# An antibody Fv against a MoaD/ThiS family protein

Target, a MoaD/ThiS family protein from a Saprospiraceae bacterium: MIIKCFGIAKDITESKDIVIKDQHPESVAELRSFLRDSYPSFNKIPEYMVAVNMEYAPDDQLISENDVIAIIPPVSGG

Starting Fv, each chain numbered sequentially (H: marks heavy-chain residues, L: light-chain residues, and target residues have no prefix): VH: EVQLVESGGGVVQPGRSLRLSCAASGFTFSSSDMHWVRQAPGRGLEWVAVIDKDGSDKHYVDSVKGRFTISRDNSKNTLYLQMNSLRAEDTAVYFCASVVDINIDVPDYWGQGTLVTVSS VL: DIQMTQSPSSLSASVGDRVTITCRASQSLSFDVNWYQQKPGKAPNLLIFAAITLHSGVPSRFSGSGSGTEFTLTISSLQPEDFAAYYCLQDEDYPWTFGQGTRLEIK

Predicted complex (target, then binder):
């Protein structure tokens, strides 16, 4: 599973991508827990959005290995 | 207020050099990746080069590699483009562009541009 | 290098119309597509980044979508101030590349 990182999320992970090779999170909620456990600095931006297959996704949405996933930090304004 | 002001454009003959400058204010320059983007008269946008916030990482479009050098001086809040061996196809308005918002990875602020004309 | 092919190259539309501009990438992309507006004699202005995210202050009539090699910018109800050139930009790999642009004119 590959997760694209944008903005400050790239600074937190030190990469444009997070690669999960073995067991992956099965929902957006599990993905958020994985991020907090692996990269504690995500606690500093709790309002980031998760996009799945080019749409913003709720926490209970299930995700699979081949989904296109992104971590999108909050925009300023608007 | 974020401001980017380009200077150093002009008319030069092929094979000559120019140095463009971009004076930045209203944001933390040393925290921002900086880009040069050009636009030939009546044409579309072309990405030219990027330099990361500390100056350690640089990338160029293939047509300018070996001829153009992007650089920055964070103590003077200034971005530079050294353009050597200029060709007619380098004729364009050159924009300075910055990545200011920490949550955005592409330029969100642009200068007014400076015109470079390369002709005999 | 990733090529971005934009269509149409120019478009005439009336105020209130729904307008769609398409960018096709020479290889599959995910979120690394951005949209810029440029009014005559002005610098470009960021509309959409990460393919789907509106930049601050951009009206909600603008939206981005797409997947794989096809990405779209949509204006749901065209306004007089939307006269401009529109460019997609990929930032997946260096060199970054713009589409060739779409000129939007009012009838």
């Amino acid at each position: 599973m590959i997760i694209k990182c944008f903005g400050i999320a790239k600074d937190i992970t030190e990469s444009k991508d997070i690669v999960i090779k073995d067991q992956h999170p099965e929902s957006v909620a599990e993905l958020r827990s994985f991020l907090r456990d692996s990269y504690p600095s995500f606690n500093k931006i709790p309002e980031y959005m998760v996009a799945v297959n080019m749409e913003y996704a709720p926490d209970d949405q299930l995700i699979s290995e081949n989904d296109v996933i992104a971590i999108i930090p909050p925009v300023s304004g608007g | 207020e974020v401001q980017l002001v380009e200077s150093g454009g002009g008319v030069v003959q092929p094979g000559r050099s120019l140095r463009l400058s971009c004076a930045a204010s209203g944001f933390t320059f040393s925290s921002s990746d900086m880009h040069w983007v050009r636009q030939a008269p009546g044409r579309g946008l072309e990405w030219v080069a990027v330099i990361d916030k500390d100056g350690s990482d640089k990338h160029y479009v293939d047509s300018v590699k070996g001829r153009f050098t992007i650089s920055r001086d964070n103590s003077k809040n200034t971005l530079y483009l050294q353009m050597n061996s200029l060709r007619a196809e380098d004729t364009a308005v050159y924009f300075c562009a910055s990545v200011v918002d920490i949550n955005i990875d592409v330029p969100d602020y642009w200068g007014q541009g400076t015109l470079v004309t390369v002709s005999s | 290098d990733i090529q971005m092919t934009q269509s149409p190259s120019s478009l005439s539309a009336s105020v209130g119309d729904r307008v769609t501009i398409t960018c096709r990438a020479s290889q599959s992309l995910s979120f690394d597509v951005n949209w810029y507006q440029q009014k005559p004699g002005k610098a470009p202005n960021l509309l959409i980044f990460a393919a789907i995210t509106l930049h601050s202050g951009v009206p909600s009539r603008f939206s981005g979508s797409g997947s794989g090699t096809e990405f779209t910018l949509t204006i749901s109800s065209l306004q007089p101030e939307d006269f401009a050139a529109y460019y997609c930009l990929q930032d997946e790999d260096y060199p970054w590349t713009f589409g060739q642009g779409t000129r939007l004119e009012i009838k």

All structures and binding effects described here were predicted by computation, and none was measured.

## CDR-L1, CDR-H3 and the target's strands

The first candidate, L:F31→D, was a poorer predicted binder than the starting design. The phenylalanine in CDR-L1 had rested against F6, A51, M54, V68 and A70, a hydrophobic patch formed mostly by strands. With aspartate, no binding pose could be predicted confidently. A small, charged side chain probably could neither cover this greasy surface nor shed its water cheaply there. The replacement was dropped.

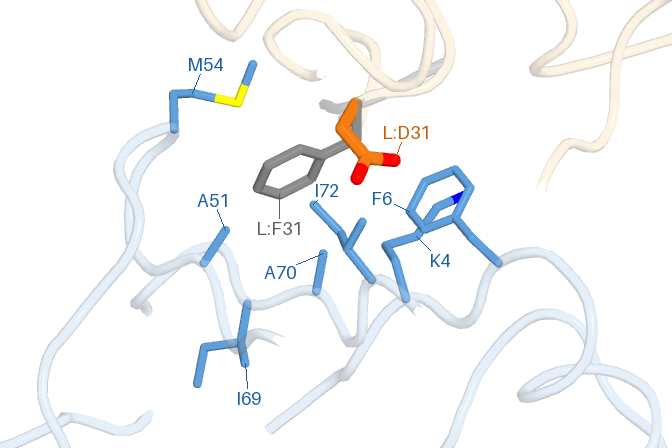
L:F31→D, laid onto the earlier design's pose near F6, A51, M54 and A70, with the old side chain gray, the new one orange and target residues blue. Each close-up shows one of several predicted models, with close polar atoms joined by dashes; the text counts only contacts that most of the models share.

Combining H:D101→T, H:D105→T and L:E92→L also gave a poorer predicted binder, with no reliable pose. In CDR-H3, H:D101 had hydrogen-bonded to S76, while H:D105 had bonded to the G7 backbone and formed a salt bridge with K10. In CDR-L3, L:E92 had paired with K4. Losing acidic partners for the lysines plausibly hurt, though no single replacement could be blamed. The starting design stayed.

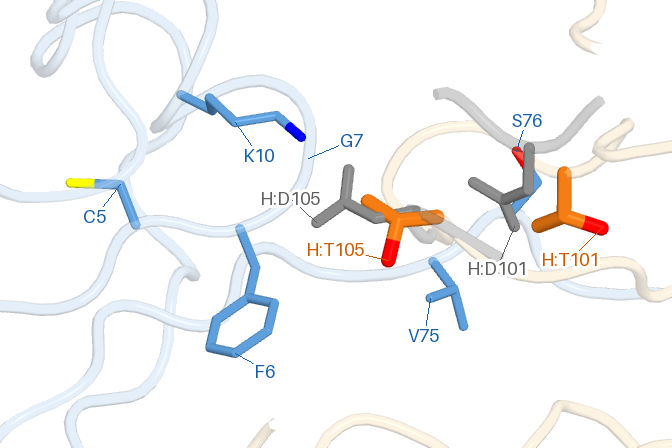
H:D105→T and H:D101→T, with G7, K10 and S76.

With H:N103→D and L:S30→T, the Fv was predicted to bind more weakly, and its placement was again uncertain. H:N103 had lain against P73 and P74 and hydrogen-bonded to the P74 backbone, whereas L:S30 had only grazed the target. Aspartate lacks asparagine's hydrogen-bond donor, which may have mattered. Neither replacement was kept.

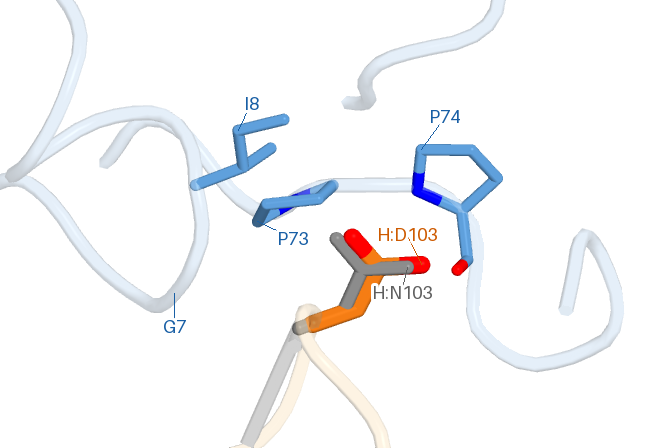
H:N103→D, with G7, I8, P73 and P74.

L:D32→R produced a better predicted binder and became the best design so far, the basis for subsequent candidates and comparisons. This CDR-L1 aspartate had formed a salt bridge with K4. Arginine instead hydrogen-bonded to the backbones of C5 and K16 and leaned against F6 and K16, while L:E92 gained a salt bridge with K16. Its reach and hydrogen-bond donors apparently outweighed both the lost ion pair and the repulsion from K16.

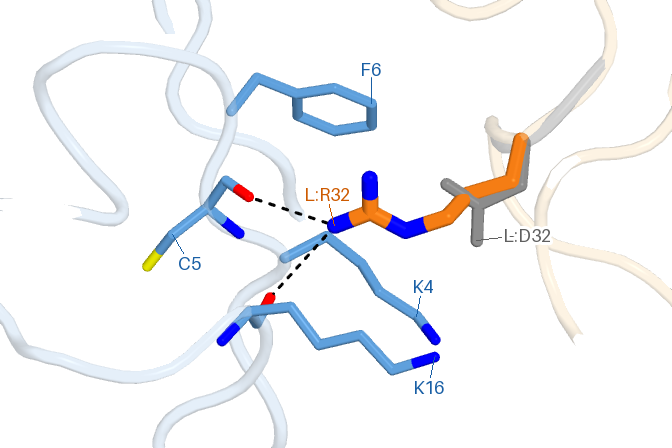
L:D32→R, with K4, C5, F6 and K16.

The candidate carrying L:F31→L and L:D93→N was predicted to bind more weakly and was set aside. Leucine still met F6 and M54 but no longer reached A51, V68 or A70. Position L:93 only brushed K16 with either side chain, so the shrunken hydrophobic contact was the likelier cause.

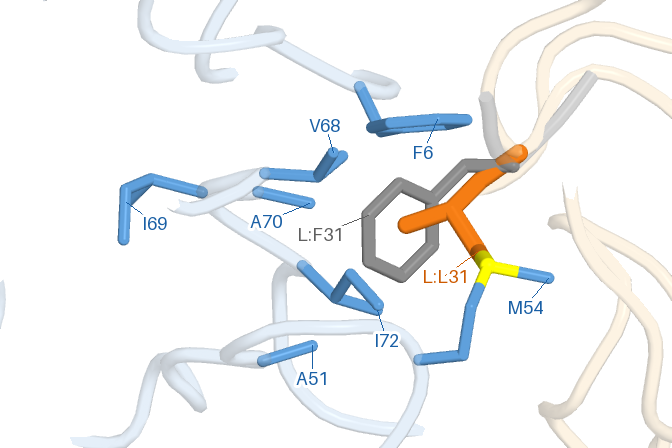
L:F31→L, with F6, A51, M54, V68 and A70.

## CDR-H3 beside the helix and the C-terminal tail

H:I102→D left predicted binding about the same and was not adopted. Both residues hydrogen-bonded to I8, in the target's helix, backbone to backbone, an interaction that needs no particular side chain. Nearby, H:D101 switched its bond from the S76 side chain to the backbone, and L:S56 lost its bond to S76.

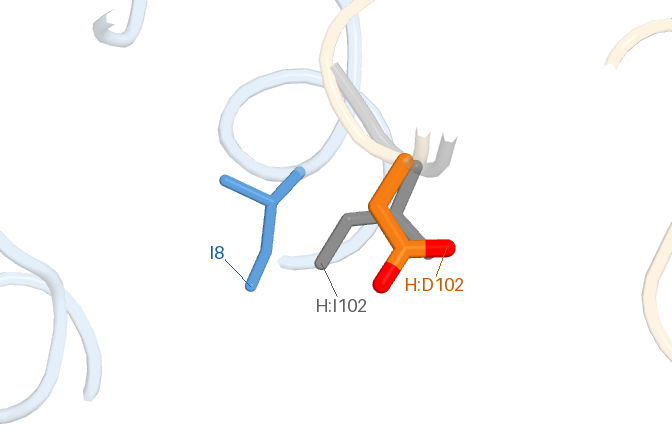
H:I102→D, with I8.

Together, H:I102→D, H:I104→N and L:A51→V were predicted to bind more tightly, giving a new best design so far. This time H:D102 added hydrogen bonds to S76, while H:D101 and L:S56 lost theirs and H:N103 lost its bond to P74. H:N104, like the isoleucine, hardly met G7. In CDR-L2, L:V51 settled against M54, which alanine had only skimmed, and H:K53 in CDR-H2 gained a salt bridge with D11. Since H:I102→D alone had been neutral, the gain seemed to require at least one of its companions.

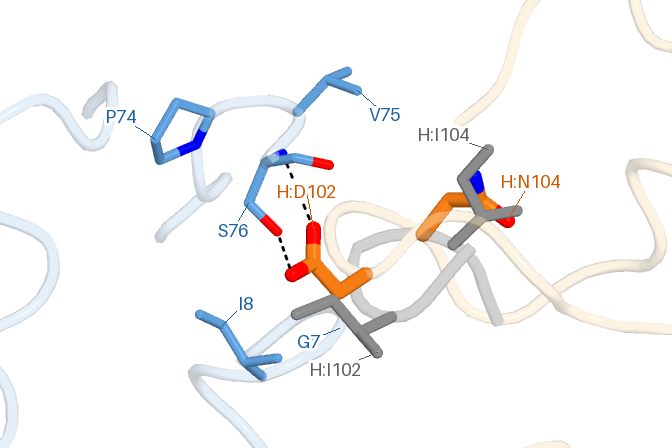
H:I102→D and H:I104→N, with G7, I8, P74 and S76.

## CDR-L2 and the surface around F6, M54 and I72

The pair L:S30→Y and L:T53→A made a far better predicted binder and took over as the best design so far. Tyrosine lay against V68, where serine had made little contact. Alanine gave up threonine's hydrogen bond to Y56 but met I72, and L:F31 extended its contacts to K4 and N53. A closer fit over the hydrophobic strands was a plausible explanation, though the credit could not be divided.

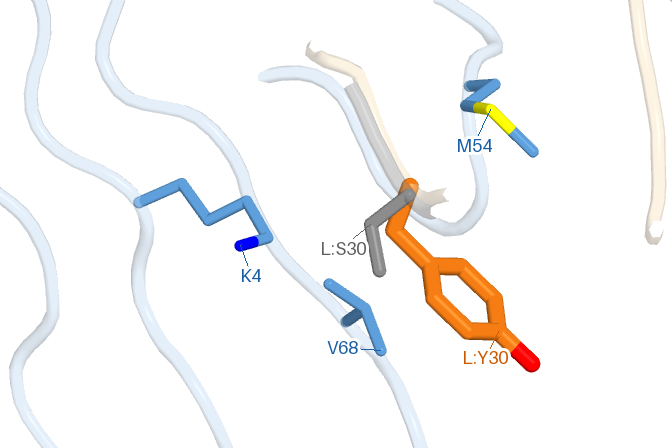
L:S30→Y, with K4, M54 and V68.

L:L29→A with L:A53→P was predicted to bind far more weakly and was discarded. Position L:29 lost its marginal contact with M54, while proline still touched I72. Elsewhere, L:F49 left I72, L:V51 left M54, and the H:K53 salt bridge with D11 disappeared. Proline's rigidity or the loss of leucine's bulk may have disturbed the light-chain loops.

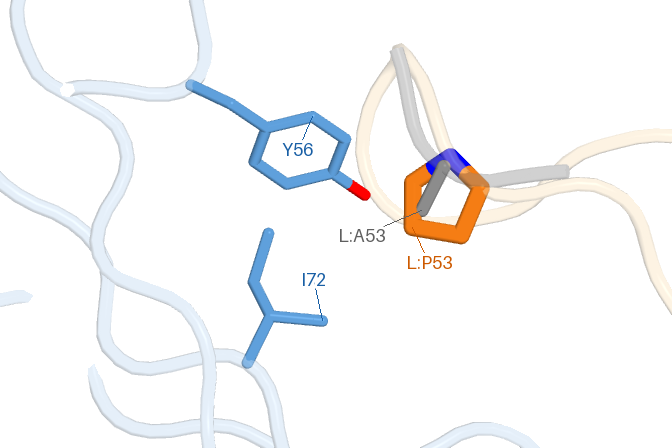
L:A53→P, with Y56 and I72.

A candidate with L:A50→L and L:I52→H was a much poorer predicted binder and was not kept. Leucine reached I72 as well as alanine's partner, F6. Histidine hydrogen-bonded to Y56 and rested on it, but abandoned isoleucine's contacts with M54 and E55. The pose shifted, and L:F31 lost K4, N53 and V68, suggesting that the new contacts came at the expense of the overall fit.

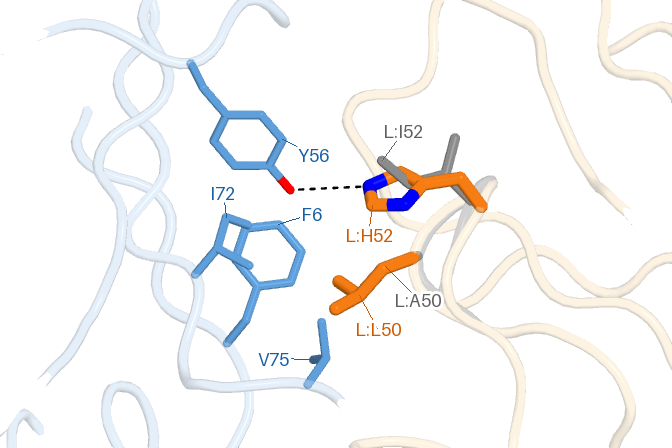
L:I52→H and L:A50→L, with the old binder laid onto the new pose near F6, Y56 and I72.

On its own, L:I52→Y was predicted to bind much more weakly, so isoleucine stayed. Tyrosine retained M54 and Y56 but lost E55, while L:A53 came away from I72 and L:F31 from N53. This target loop seemed to accommodate a compact, branched side chain better than a ring.

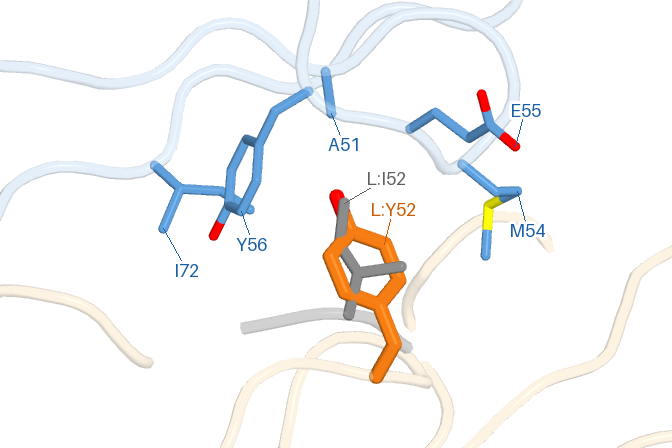
L:I52→Y, with M54, E55, Y56 and I72.

The single replacement L:A50→Y gave a far poorer predicted binder and was dropped. Tyrosine kept F6 and added both I72 and a hydrogen bond to the G7 backbone. However, H:D105 lost F6, L:F31 lost K4, and H:K53 no longer paired with D11. A large residue here probably crowded the interface, so richer local contacts did not mean a better fit.

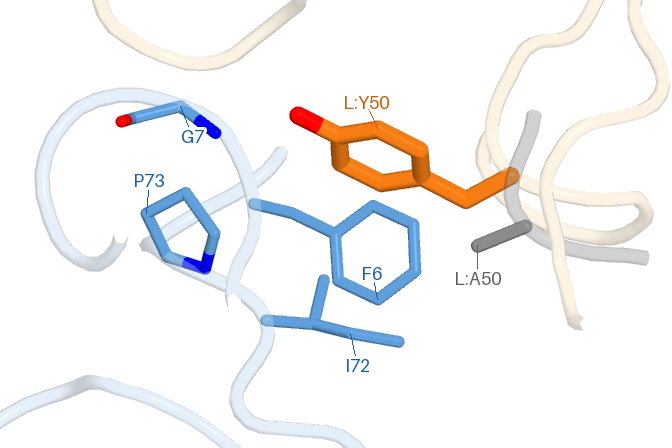
L:A50→Y, with F6, G7 and I72.

## The K10 site and the light-chain contacts beside it

Introducing H:D105→P and L:S56→P made a poorer predicted binder, which was not carried forward. L:P56 lay along V75, S76 and G77, where serine had only grazed V75. H:P105 kept the F6 contact but lost the G7 hydrogen bond and the K10 salt bridge. The backbone bonds from H:D102 to I8 and from L:R32 to C5 also vanished. Extra contact with the tail apparently could not repay these polar losses.

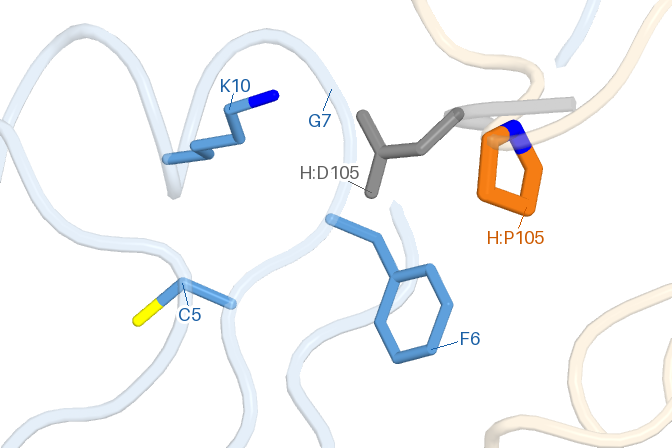
H:D105→P, with C5, F6, G7 and K10.

The Fv with H:D102→G and L:Y30→T was predicted to bind more weakly and was set aside. Glycine preserved the backbone bond to I8 but lost the bond to S76. Threonine touched K4 and M54 as well as V68, yet L:F31 lost N53 and the framework residue L:F71 lost M54. Either replacement could have been responsible.

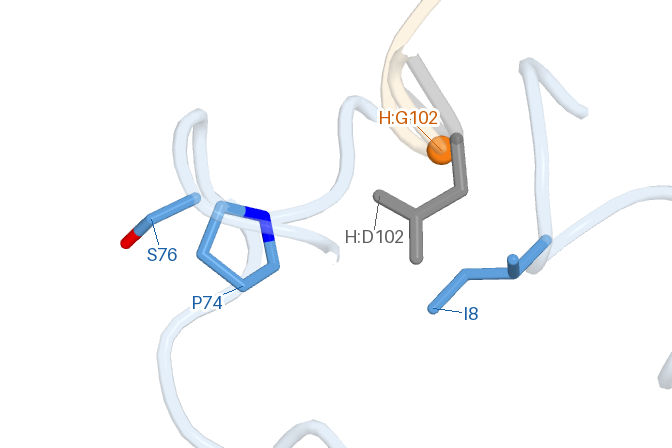
H:D102→G, with I8, P74 and S76.

H:D105→I, L:L29→Q and L:A53→M together yielded a much poorer predicted binder, and none was retained. Isoleucine lay against K10 without pairing with its charge, and lost F6 and G7. Glutamine remained marginal to M54. Methionine reached M49 as well as I72, while neighbouring L:I52 lost Y56. Every candidate lacking H:D105 had fared worse, which suggested that its carboxylate mattered, although it was never replaced alone.

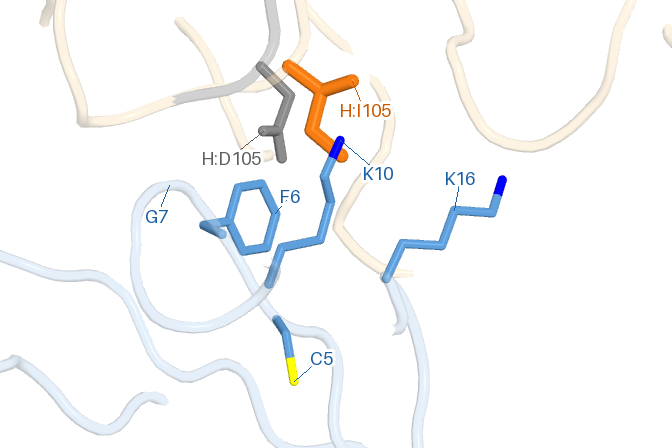
H:D105→I, with F6, G7 and K10.

The combination of L:F31→Q, L:F49→L and L:I52→M was predicted to bind far more weakly and was discarded. In a shifted pose, glutamine hydrogen-bonded to the M54 backbone and kept some hydrophobic neighbours, but lost V68, I69 and A70, among others. Leucine at framework position L:49 lost I72, and methionine retained only Y56. Poorer coverage of the hydrophobic surface probably contributed.

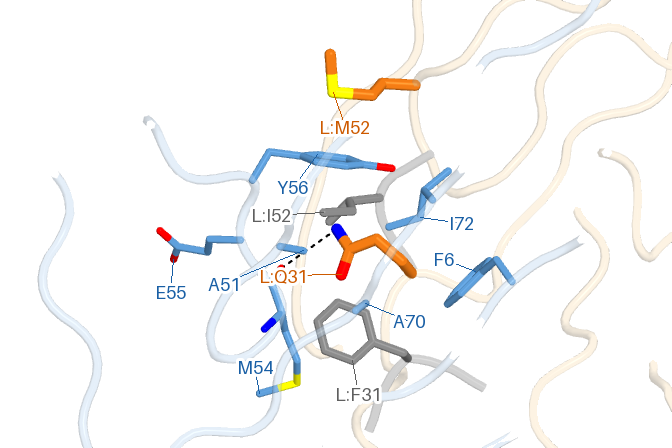
L:F31→Q and L:I52→M, with F6, M54, Y56, A70 and I72.

L:A50→E alone was a far poorer predicted binder, so alanine remained. Glutamate still touched F6, but the pose moved. L:F31 lost K4 and N53 and H:N103 lost P73, while L:D93 gained a salt bridge with K16. Burying a charge may have been costly, but leucine and tyrosine had also fared badly here, pointing to size as the shared problem.

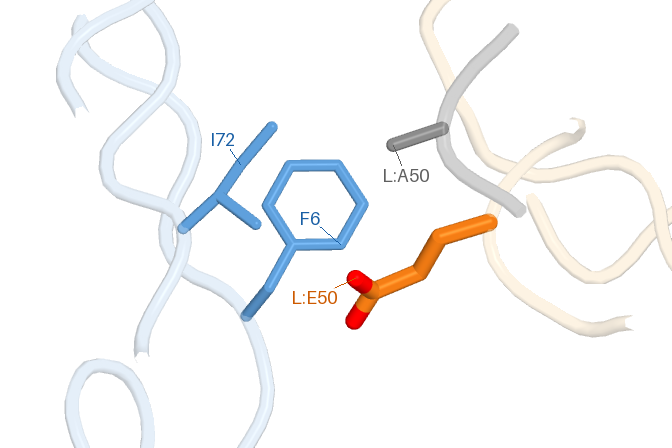
L:A50→E, with F6 and I72.

With H:D102→I, L:F31→V and L:R32→V, the candidate was predicted to bind much more weakly and was dropped. H:I102 kept the backbone bond to I8 and lay against that residue, but lost S76. L:V31 reached only F6, M54 and A70, and L:V32 made no lasting contact. The salt bridges to K4 and D11 also disappeared. The short valines probably could not replace the ring's breadth or the arginine's backbone bonds.

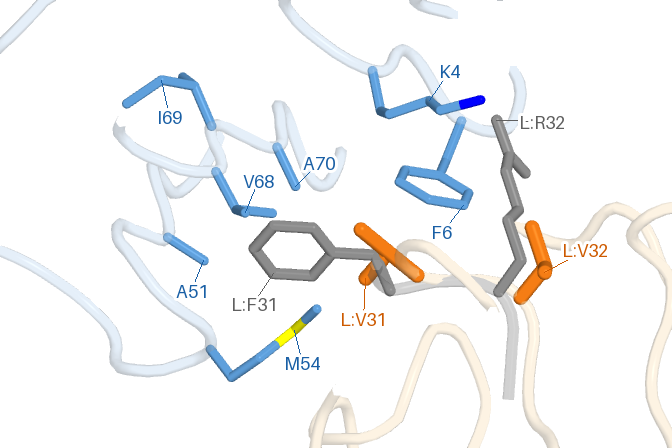
L:F31→V and L:R32→V, with K4, F6, M54, V68 and A70.

## What this target wants from a binder

The best design overall carried H:I102→D, H:I104→N, L:S30→Y, L:D32→R, L:A51→V and L:T53→A. It had a confidently modelled interface and was predicted to bind far more tightly than the starting design.

Its sequence: VH: EVQLVESGGGVVQPGRSLRLSCAASGFTFSSSDMHWVRQAPGRGLEWVAVIDKDGSDKHYVDSVKGRFTISRDNSKNTLYLQMNSLRAEDTAVYFCASVVDDNNDVPDYWGQGTLVTVSS VL: DIQMTQSPSSLSASVGDRVTITCRASQSLYFRVNWYQQKPGKAPNLLIFAVIALHSGVPSRFSGSGSGTEFTLTISSLQPEDFAAYYCLQDEDYPWTFGQGTRLEIK

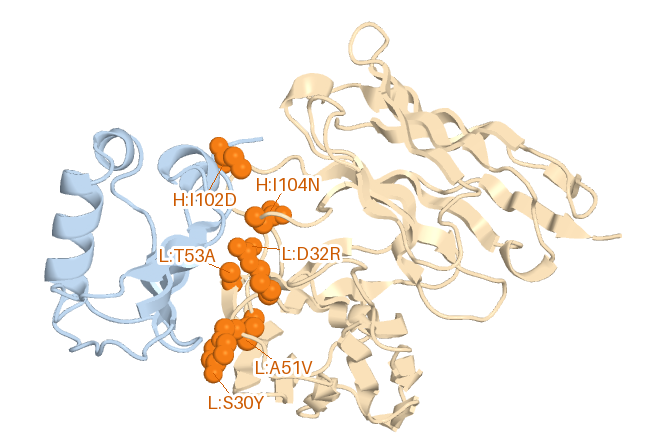
The whole final complex, with the target pale blue, the binder pale orange and side chains that differ from the start as orange spheres.

The predictions favored a broad aromatic side chain at L:31, covering F6, A51, M54, V68 and A70. Around it, they favored a small alanine at L:50 against F6 and a branched isoleucine at L:52 against M54, E55 and Y56. L:Y30 on V68, L:V51 on M54 and L:A53 on I72 completed this surface, though each arrived with other replacements.

Among the polar contacts, arginine at L:32 had the clearest support, reaching the C5 and K16 backbones despite nearby lysines. The favored design also kept acidic H:D105 by K10 and L:E92 by K4, with H:K53 opposite D11 and H:N103 against P73 and V75. H:102 bonded to I8 through its backbone with every side chain tried, and aspartate there could also reach S76.

The predictions argued against smaller or polar residues at L:31, anything bulkier at L:50 and rings at L:52. Less directly, they argued against removing the charge at H:105 or lengthening or stiffening L:53. They favored preserving the fit of the whole interface over adding contacts at any one position.